# Fitting an antibody to a Rickettsia WGR domain protein

The target is a WGR domain-containing protein from Rickettsia, and the binder is an antibody Fv.

Target sequence: MAYYWTKDHKYYRLTTQDNLFGTTDLICSWGTLYSNQGNYKVIHCNSQYEIDTHIKRITKIRKARGYILIHTNKA

Starting design: VH: QVQLVQSGAEVKKPGASVKVSCKAFGYTFTSNNIHWVRQAPGQGLEWVGWINPNSGRTRYAQKFQGRVTMTRDTSISTAYMELSRLRSDDTAVYYCARLFYTKDDKLKDYWGQGTMVTVSS VL: DIQMTQSPSSVSASVGDRVTIACQASQSILDALNWYQQRPGKAPQLLIYKASTLESGVPSRFSGSGSGTDFTLTINSLQPEDFATYYCQQVFNPPGTFGGGTKLEIK

Predicted starting complex, target first:
């Protein structure tokens, strides 16, 4: 699962990953296009409900800040 | 309080199987995965796999695929690891461990005392 | 699989010394690194998680740093009870690979 937003030269990426604890991490990363420098945040989720709730919250924030969703992969 | 208690030491011949148990006390057994980690004498730690006690789903390290089976019995809060077609290099202490994040985002670990499995002719 | 390379394999040091132990992942694991202490004859115990967060009850002379692929465990002012073997483990994804360990001997 992946979401990718951009605004001007900035990006925001959200991906999911199975962790060693048998649960799902949301990996949020952001930075400037063409830069190898960026920031990340990991959100530990224990259910699909928590995953969906965070995705909705992040989507709302990105849209409010003027980011445009470029790509999403829900598989 | 929270405790993982493992079955006793085993001595096996090459080609046999061994089944190690790990009984959980002091918490809801189905809430977190049980990991299995082994350590050959004088050697480092090696992750074997984990089981989700609620669903029964497992994940094994590739090296053990086809030889290890992890199971559980939720009625007695016990996880099991069975290793088949034993070889002398399977001689190790086998640990079960609980590793999980609390609601306030702190990681906690609880380990069994270890079970020595010796494989010798 | 993510390989974890830990160095040195052993170190001899005196009480009061500062010791550093390195761990390198074969690919980025972000901050998903645990450090464990294992005393002779005992199960491992978690010291540090998320690369730098001390577990409850761990003395402040222990610290961890790093992100991505390169990580360090530091023991400031080594004490006699710190004689043990130390392991890193990536907890980013299965299989949860450990480093080879570092045996710390007190002289």
């Amino acid at each position: 699962m992946a979401y990718y937003w951009t605004k001007d030269h900035k990006y925001y990426r959200l991906t999911t990953q199975d962790n060693l604890f048998g649960t799902t991490d949301l990996i949020c990363s952001w930075g400037t296009l063409y830069s190898n420098q960026g920031n990340y945040k990991v959100i530990h989720c224990n259910s699909q409900y928590e995953i969906d709730t965070h995705i909705k919250r992040i989507t709302k924030i990105r849209k409010a800040r003027g980011y445009i969703l470029i790509h999403t992969n829900k598989a | 309080q929270v405790q993982l208690v493992q079955s006793g030491a085993e001595v096996k011949k090459p080609g046999a199987s061994v089944k190690v148990s790990c009984k959980a006390f002091g918490y809801t057994f189905t809430s977190n995965n049980i990991h299995w980690v082994r350590q050959a004498p004088g050697q480092g730690l090696e992750w074997v796999g984990w089981i989700n006690p609620n669903s029964g789903r497992t994940r094994y390290a590739q090296k053990f695929q086809g030889r290890v089976t992890m199971t559980r019995d939720t009625s007695i809060s016990t996880a099991y690891m069975e290793l088949s077609r034993l070889r002398s290099d399977d001689t190790a202490v086998y640990y079960c461990a609980r590793l999980f994040y609390t609601k306030d985002d702190k990681l906690k670990d609880y380990w069994g005392q270890g079970t020595m499995v010796t494989v010798s002719s | 699989d993510i390989q974890m390379t830990q160095s040195p394999s052993s170190v001899s040091a005196s009480v009061g010394d500062r010791v550093t132990i390195a761990c390198q992942a074969s690919q980025s694991i972000l901050d998903a690194l645990n450090w464990y202490q294992q005393r002779p004859g005992k199960a491992p115990q978690l010291l540090i998680y998320k690369a730098s967060t001390l577990e409850s009850g761990v003395p402040s002379r222990f610290s961890g740093s790093g992100s991505g692929t390169d990580f360090t465990l530091t023991i400031n002012s080594l004490q006699p009870e710190d004689f043990a073997t130390y392991y890193c483990q990536q907890v980013f994804n299965p299989p949860g690979t450990f480093g080879g360990g570092t045996k710390l001997e007190i002289k």

All structures and binding changes here are computed predictions, and none is a measurement. Antibody residues carry H: or L: for the heavy or light chain, while target residues have no prefix. Numbering is sequential along each chain.

The starting design centres on the target's loop residues L20 and F21. H:H35, H:W47 and L:P94 surround L20, while H:L99, H:Y101 and H:L107 gather around F21, and L:V91 touches both. On the target's strands, L:L30 rests against I27 and Y40, L:F92 against Q17 and I27, and H:Y101 against H44.

Each mutant is built from and compared with the parent sequence, meaning the best design so far.

## 1. H:D105L

Predicted affinity for the H:D105L mutant stays about the same. This CDR-H3 position only grazes H44 as either aspartate or leucine, which may be why losing the charge matters little. The change is not kept.

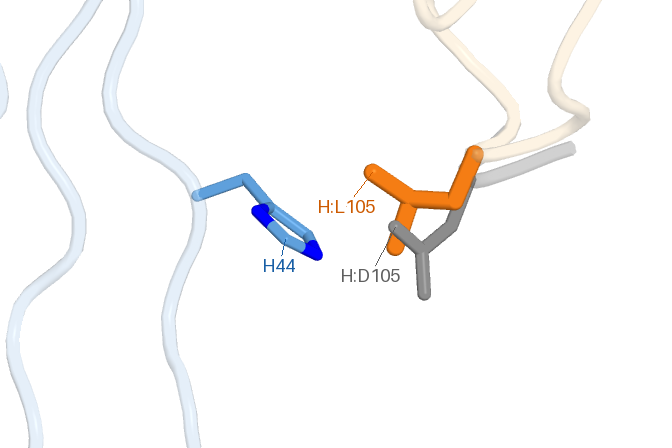
H:D105L beside target H44, with the old side chain gray, the new one orange and the target's residues blue. The close-ups each come from a single predicted structure, whose polar contacts are dashed; the discussion ignores those that don't recur across predictions.

## 2. L:V91M

In silico, L:V91M should lower affinity for the target. The CDR-L3 valine sits against L20 and F21, whereas the methionine mutant cannot be placed reliably. A longer side chain may crowd the loop, and valine stays.

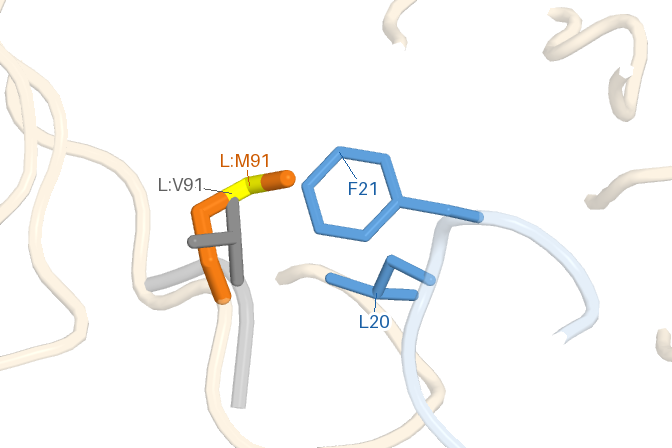
L:V91M with target L20 and F21.

## 3. H:L99Q + L:A32Q + L:N93T

This mutant's predicted affinity probably rises above that of the parent sequence. In CDR-L1, L:Q32 reaches V42, where alanine had no stable contact. H:Q99 still lies against F21, and L:T93 skims Q17, D18 and L20 as asparagine did.

Nearby, the L:D31 backbone gains a hydrogen bond to Y40, while L:F92 loses I27. The added CDR-L1 contacts could explain the gain, but no change is tested alone. All three carry forward.

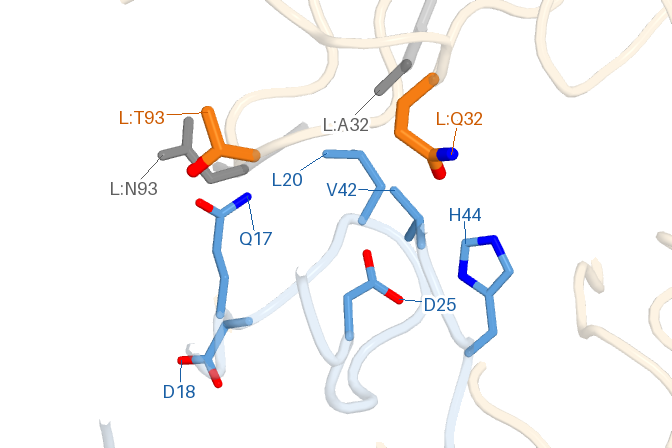
L:N93T and L:A32Q with target Q17, D18, L20 and V42.

## 4. H:Y101N

At a glance, H:Y101N seems to hurt predicted binding badly. The CDR-H3 tyrosine covers F21 and H44, hydrogen-bonds to H44, and bonds to N46 through its backbone. Asparagine merely brushes H44, and the L:D31 bond to Y40 also goes. A small polar residue probably cannot replace the ring's broad surface, so tyrosine stays.

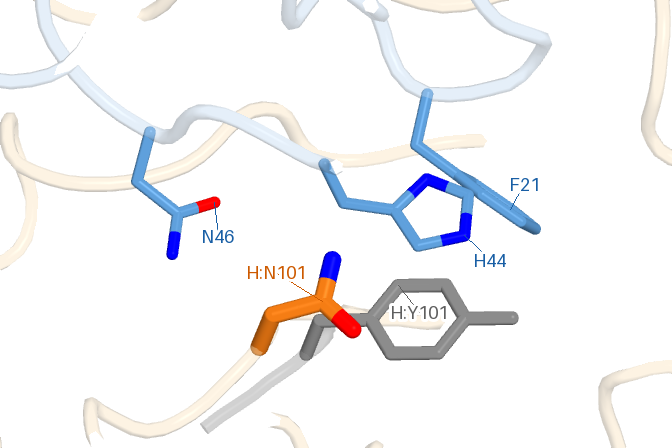
H:Y101N with target F21, H44 and N46.

## 5. L:V91T

Predicted affinity for the L:V91T mutant goes up. In the parent sequence, valine leans only on L20. Threonine contacts both L20 and F21 and forms a main-chain hydrogen bond with the L20 backbone, while L:F92 regains I27.

Threonine keeps valine's branched shape but is more polar. Since the new bond does not use its hydroxyl, the benefit may come from a better seating of CDR-L3. The change joins the parent sequence.

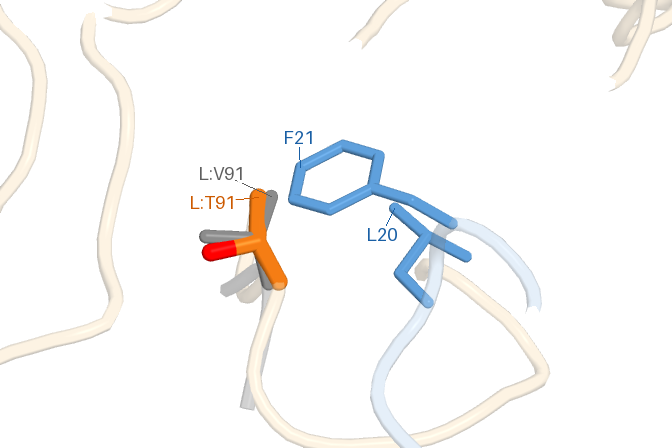
L:V91T with target L20 and F21.

## 6. H:Y101T + L:T91L + L:P94I

In silico, this trio should sharply lower affinity. The original residues hold N19, L20, F21 and H44 between them, and the mutant has no trustworthy modelled arrangement. Shrinking H:Y101 or crowding the loop could each contribute. The parent sequence stands.

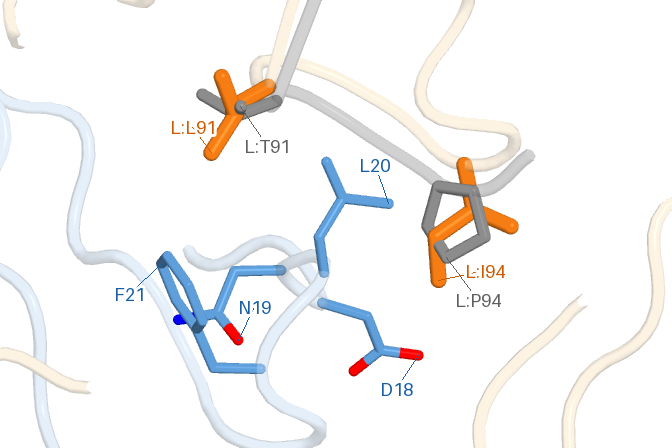
L:T91L and L:P94I with target D18, N19, L20 and F21.

## 7. H:S55N + H:Q99E + L:T91V

This mutant's computed affinity probably sinks far below that of the parent sequence. Neither residue at H:55 in CDR-H2 engages the target steadily. H:E99 keeps the F21 contact but brings a negative charge beside a nonpolar ring, and L:V91 gives up the backbone bond with L20.

Elsewhere, contact with F21 shifts from H:H35 to H:N33, and H:Y101 trades its N46 bond for one to H44. Both the charge and the return to valine are plausible costs.

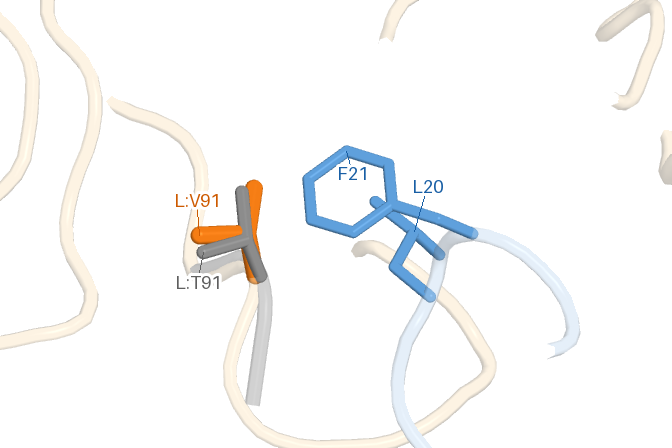
L:T91V with target L20 and F21.

## 8. H:D105H + L:Q89L

On a quick look, this pair seems to hurt modelled binding. H:H105 remains peripheral, grazing I43 as well as H44. In CDR-L3, L:L89 settles against L20, which glutamine hardly reached. That looks like a sensible hydrophobic match, so the contacts do not explain the loss.

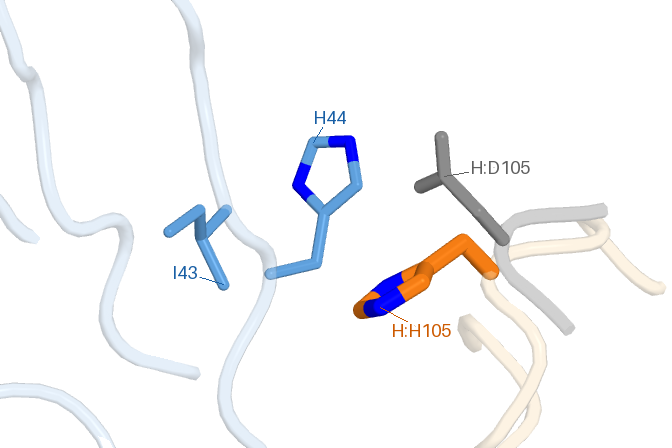
H:D105H with target I43 and H44.

## 9. H:N33S + L:P94S

Predicted affinity for this mutant goes down steeply. In CDR-H1, H:S33 preserves asparagine's hydrogen bond to the F21 backbone. In CDR-L3, proline's close fit against N19 and L20 dwindles to a light touch with serine. That loss is visible, but either change could be responsible.

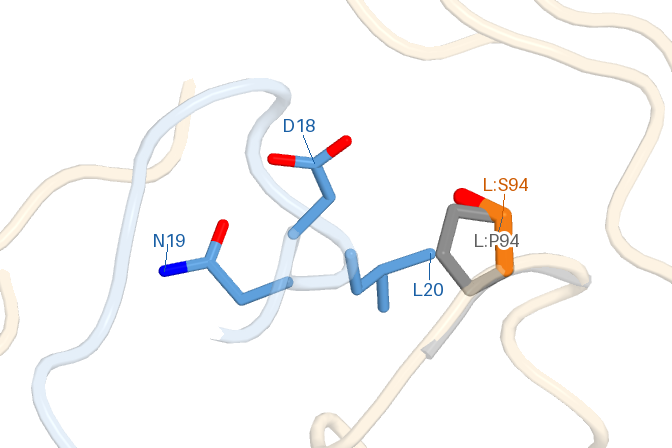
L:P94S with target D18, N19 and L20.

## 10. H:Y101L + L:D31K + L:F92Y

In silico, these changes should leave affinity about level. H:L101 still covers F21 and H44, though without the N46 bond, suggesting that hydrophobic bulk can do much of tyrosine's job.

L:K31 largely lets go of Y40, and L:Q32 loses V42. Meanwhile, L:Y92 stays against Q17 and I27, bonding to Q17 through its side chain instead of its backbone, and L:T93 also bonds to Q17. Gains and losses may cancel, and nothing is carried forward.

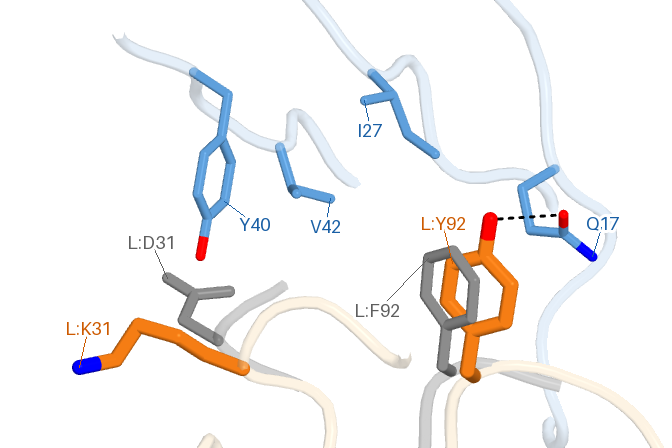
L:F92Y and L:D31K with target Q17, I27, Y40 and V42.

## 11. H:Y101T + L:Q90W + L:F92Y

This mutant's predicted affinity probably falls far below that of the parent sequence. Its placement is too uncertain to read contacts from. Threonine removes bulk beside F21 and H44, while tryptophan adds a large ring where L:Q90 only skimmed L20. Either could spoil the fit, and a contribution from L:F92Y cannot be excluded.

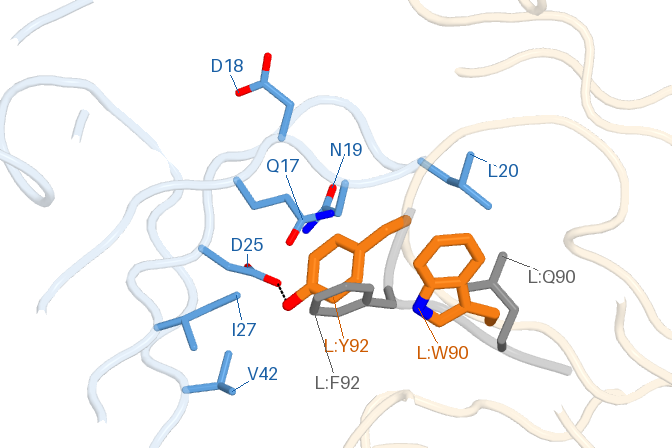
L:F92Y and L:Q90W with target residues including Q17, L20 and I27.

## 12. H:N33S

A quick read of H:N33S is that it seems to hurt predicted binding severely. Serine still bonds to the F21 backbone, but its surroundings rearrange. H:W50 and L:T91 lose their bonds to the L20 backbone, and L:L30 leaves I27.

A new H:H35 bond to L20 and a salt bridge from H:R59 to D18 apparently do not compensate. Asparagine's extra reach may keep the loop aligned, and this change alone could account for the drop in mutant 9.

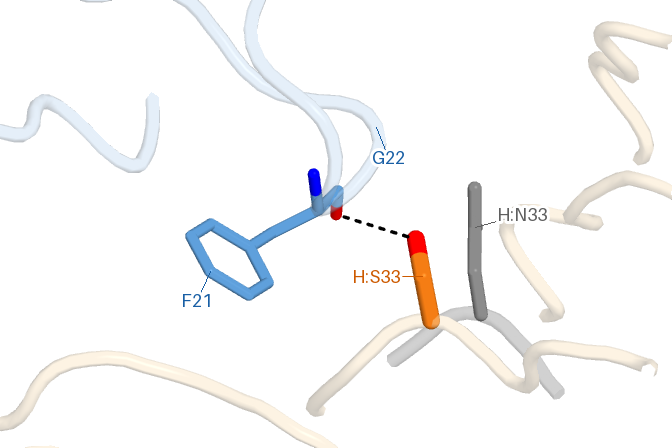
H:N33S with target F21 and G22.

## 13. H:N33S + L:G96R

Predicted affinity for this pair drops sharply, and no dependable binding geometry emerges. Alongside the already costly serine, a long, charged arginine replaces a CDR-L3 glycine at the edge of L20. It offers no rescue, though its own effect is unknown.

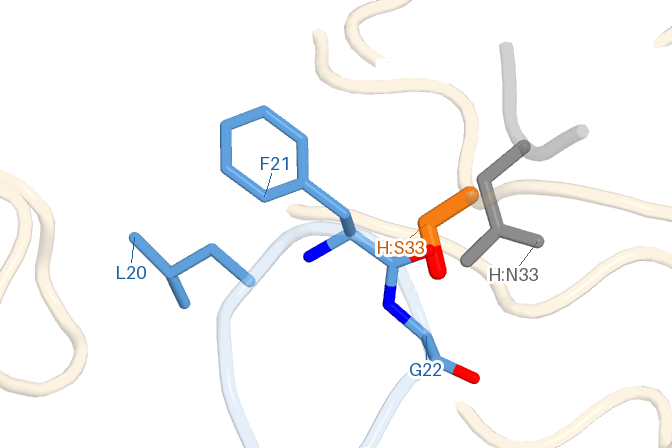
H:N33S with target L20, F21 and G22.

## 14. L:L30F + L:T91S + L:F92Q

In silico, this combination should lower affinity greatly. L:F30 adds V42 to leucine's contacts with I27 and Y40. However, L:S91 keeps only F21, losing its hold on L20, and L:Q92 loses I27 and the backbone bond to Q17. The L:D31 bond to Y40 also disappears. Extra coverage of the strands seems unable to offset a looser CDR-L3.

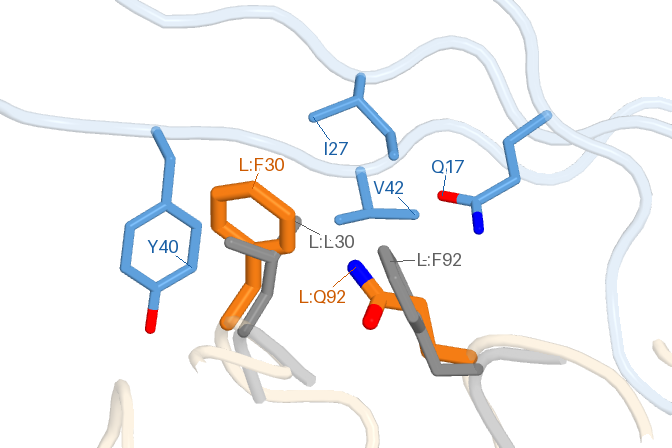
L:F92Q and L:L30F with target Q17, I27, Y40 and V42.

## 15. H:Q99E + L:D31N

This mutant's modelled affinity probably sinks far beneath that of the parent sequence. The contacts give no reason, as H:E99 still meets F21 and L:N31 holds Y40 just as aspartate did. Burying a carboxylate beside F21 could be costly, which would fit mutant 7, but glutamate is not tested alone.

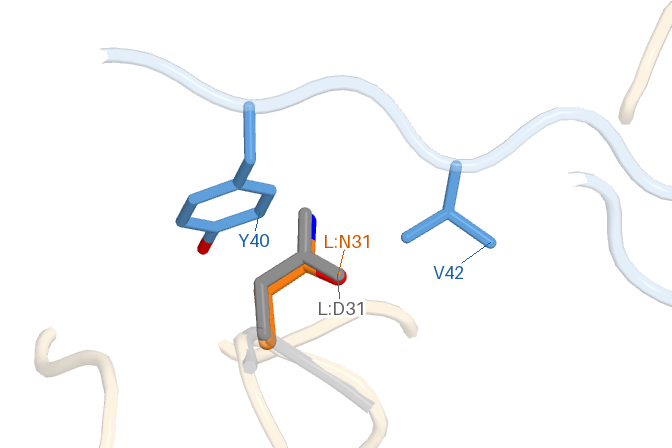
L:D31N with target Y40 and V42.

## 16. H:L107V + L:L30D

At first pass, this pair seems very damaging to predicted binding. In the parent sequence, H:L107 presses on F21 and L:L30 on I27 and Y40, whereas the mutant's contacts are uncertain. Valine may be too short, and aspartate is a poor chemical match for a hydrophobic patch. Both leucines stay.

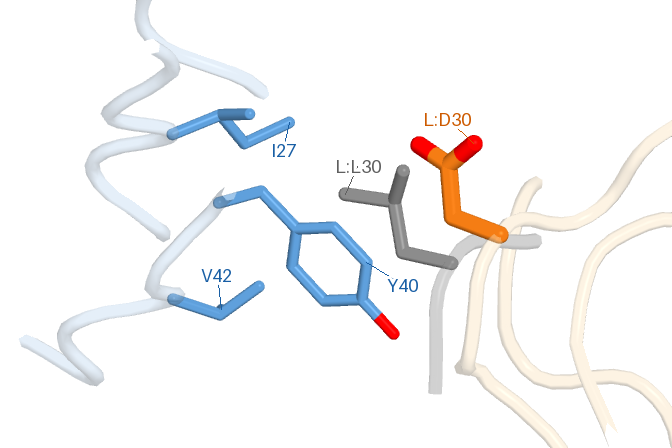
L:L30D laid onto the parent sequence's pose, with target I27, Y40 and V42.

## 17. H:Q99L + L:P94Q

Predicted affinity for this mutant goes up. H:L99 restores the original nonpolar partner for F21. L:Q94 keeps proline's contact with L20 and hydrogen-bonds to the N19 backbone, which proline's side chain cannot do. Either change could supply the gain, and both are kept.

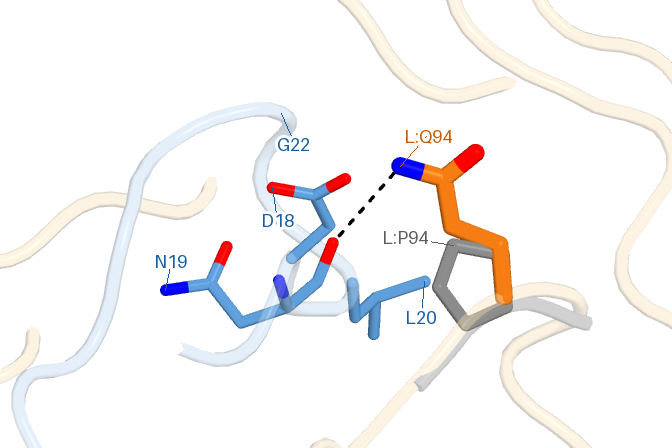
L:P94Q with target D18, N19, L20 and G22.

## The final design

Mutant 17 is the best overall, with predicted binding far better than at the start. Its net changes are L:A32Q + L:V91T + L:N93T + L:P94Q, and the heavy chain is back to its original sequence.

Final design: VH: QVQLVQSGAEVKKPGASVKVSCKAFGYTFTSNNIHWVRQAPGQGLEWVGWINPNSGRTRYAQKFQGRVTMTRDTSISTAYMELSRLRSDDTAVYYCARLFYTKDDKLKDYWGQGTMVTVSS VL: DIQMTQSPSSVSASVGDRVTIACQASQSILDQLNWYQQRPGKAPQLLIYKASTLESGVPSRFSGSGSGTDFTLTINSLQPEDFATYYCQQTFTQPGTFGGGTKLEIK

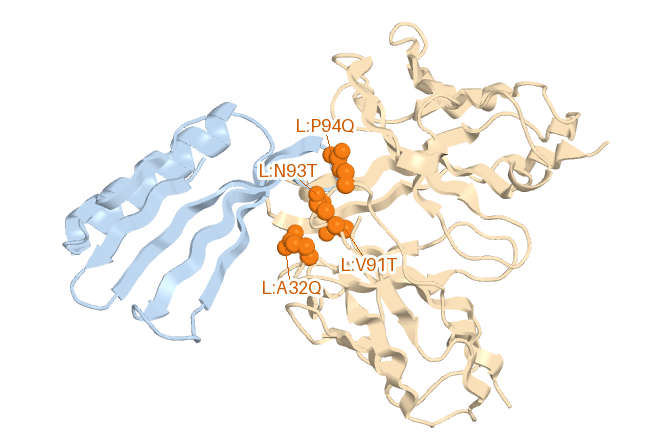
The final complex, with the target pale blue, the binder pale orange and side chains that differ from the start as orange spheres.

## What this target wants

The predictions favor a largely hydrophobic pocket around the target loop, with H:H35 and H:W47 on L20, and H:L99, H:Y101 and H:L107 on F21. H:101 appears to need bulk, with leucine tolerated in one combination. H:99 accepts uncharged leucine or glutamine.

They also favor hydrogen bonds to the target backbone from N19 to F21, supplied by H:N33, H:W50, a compact L:T91 and L:Q94. On the strands, the preferred design has nonpolar L:L30 and aromatic L:F92 over I27, L:D31 against Y40, and L:Q32 reaching V42.

The clearest things to avoid are a small polar residue at H:101, serine at H:33 and a long side chain at L:91. Negative charge at H:99 or L:30 also looks unfavorable, though that prediction rests only on combined changes.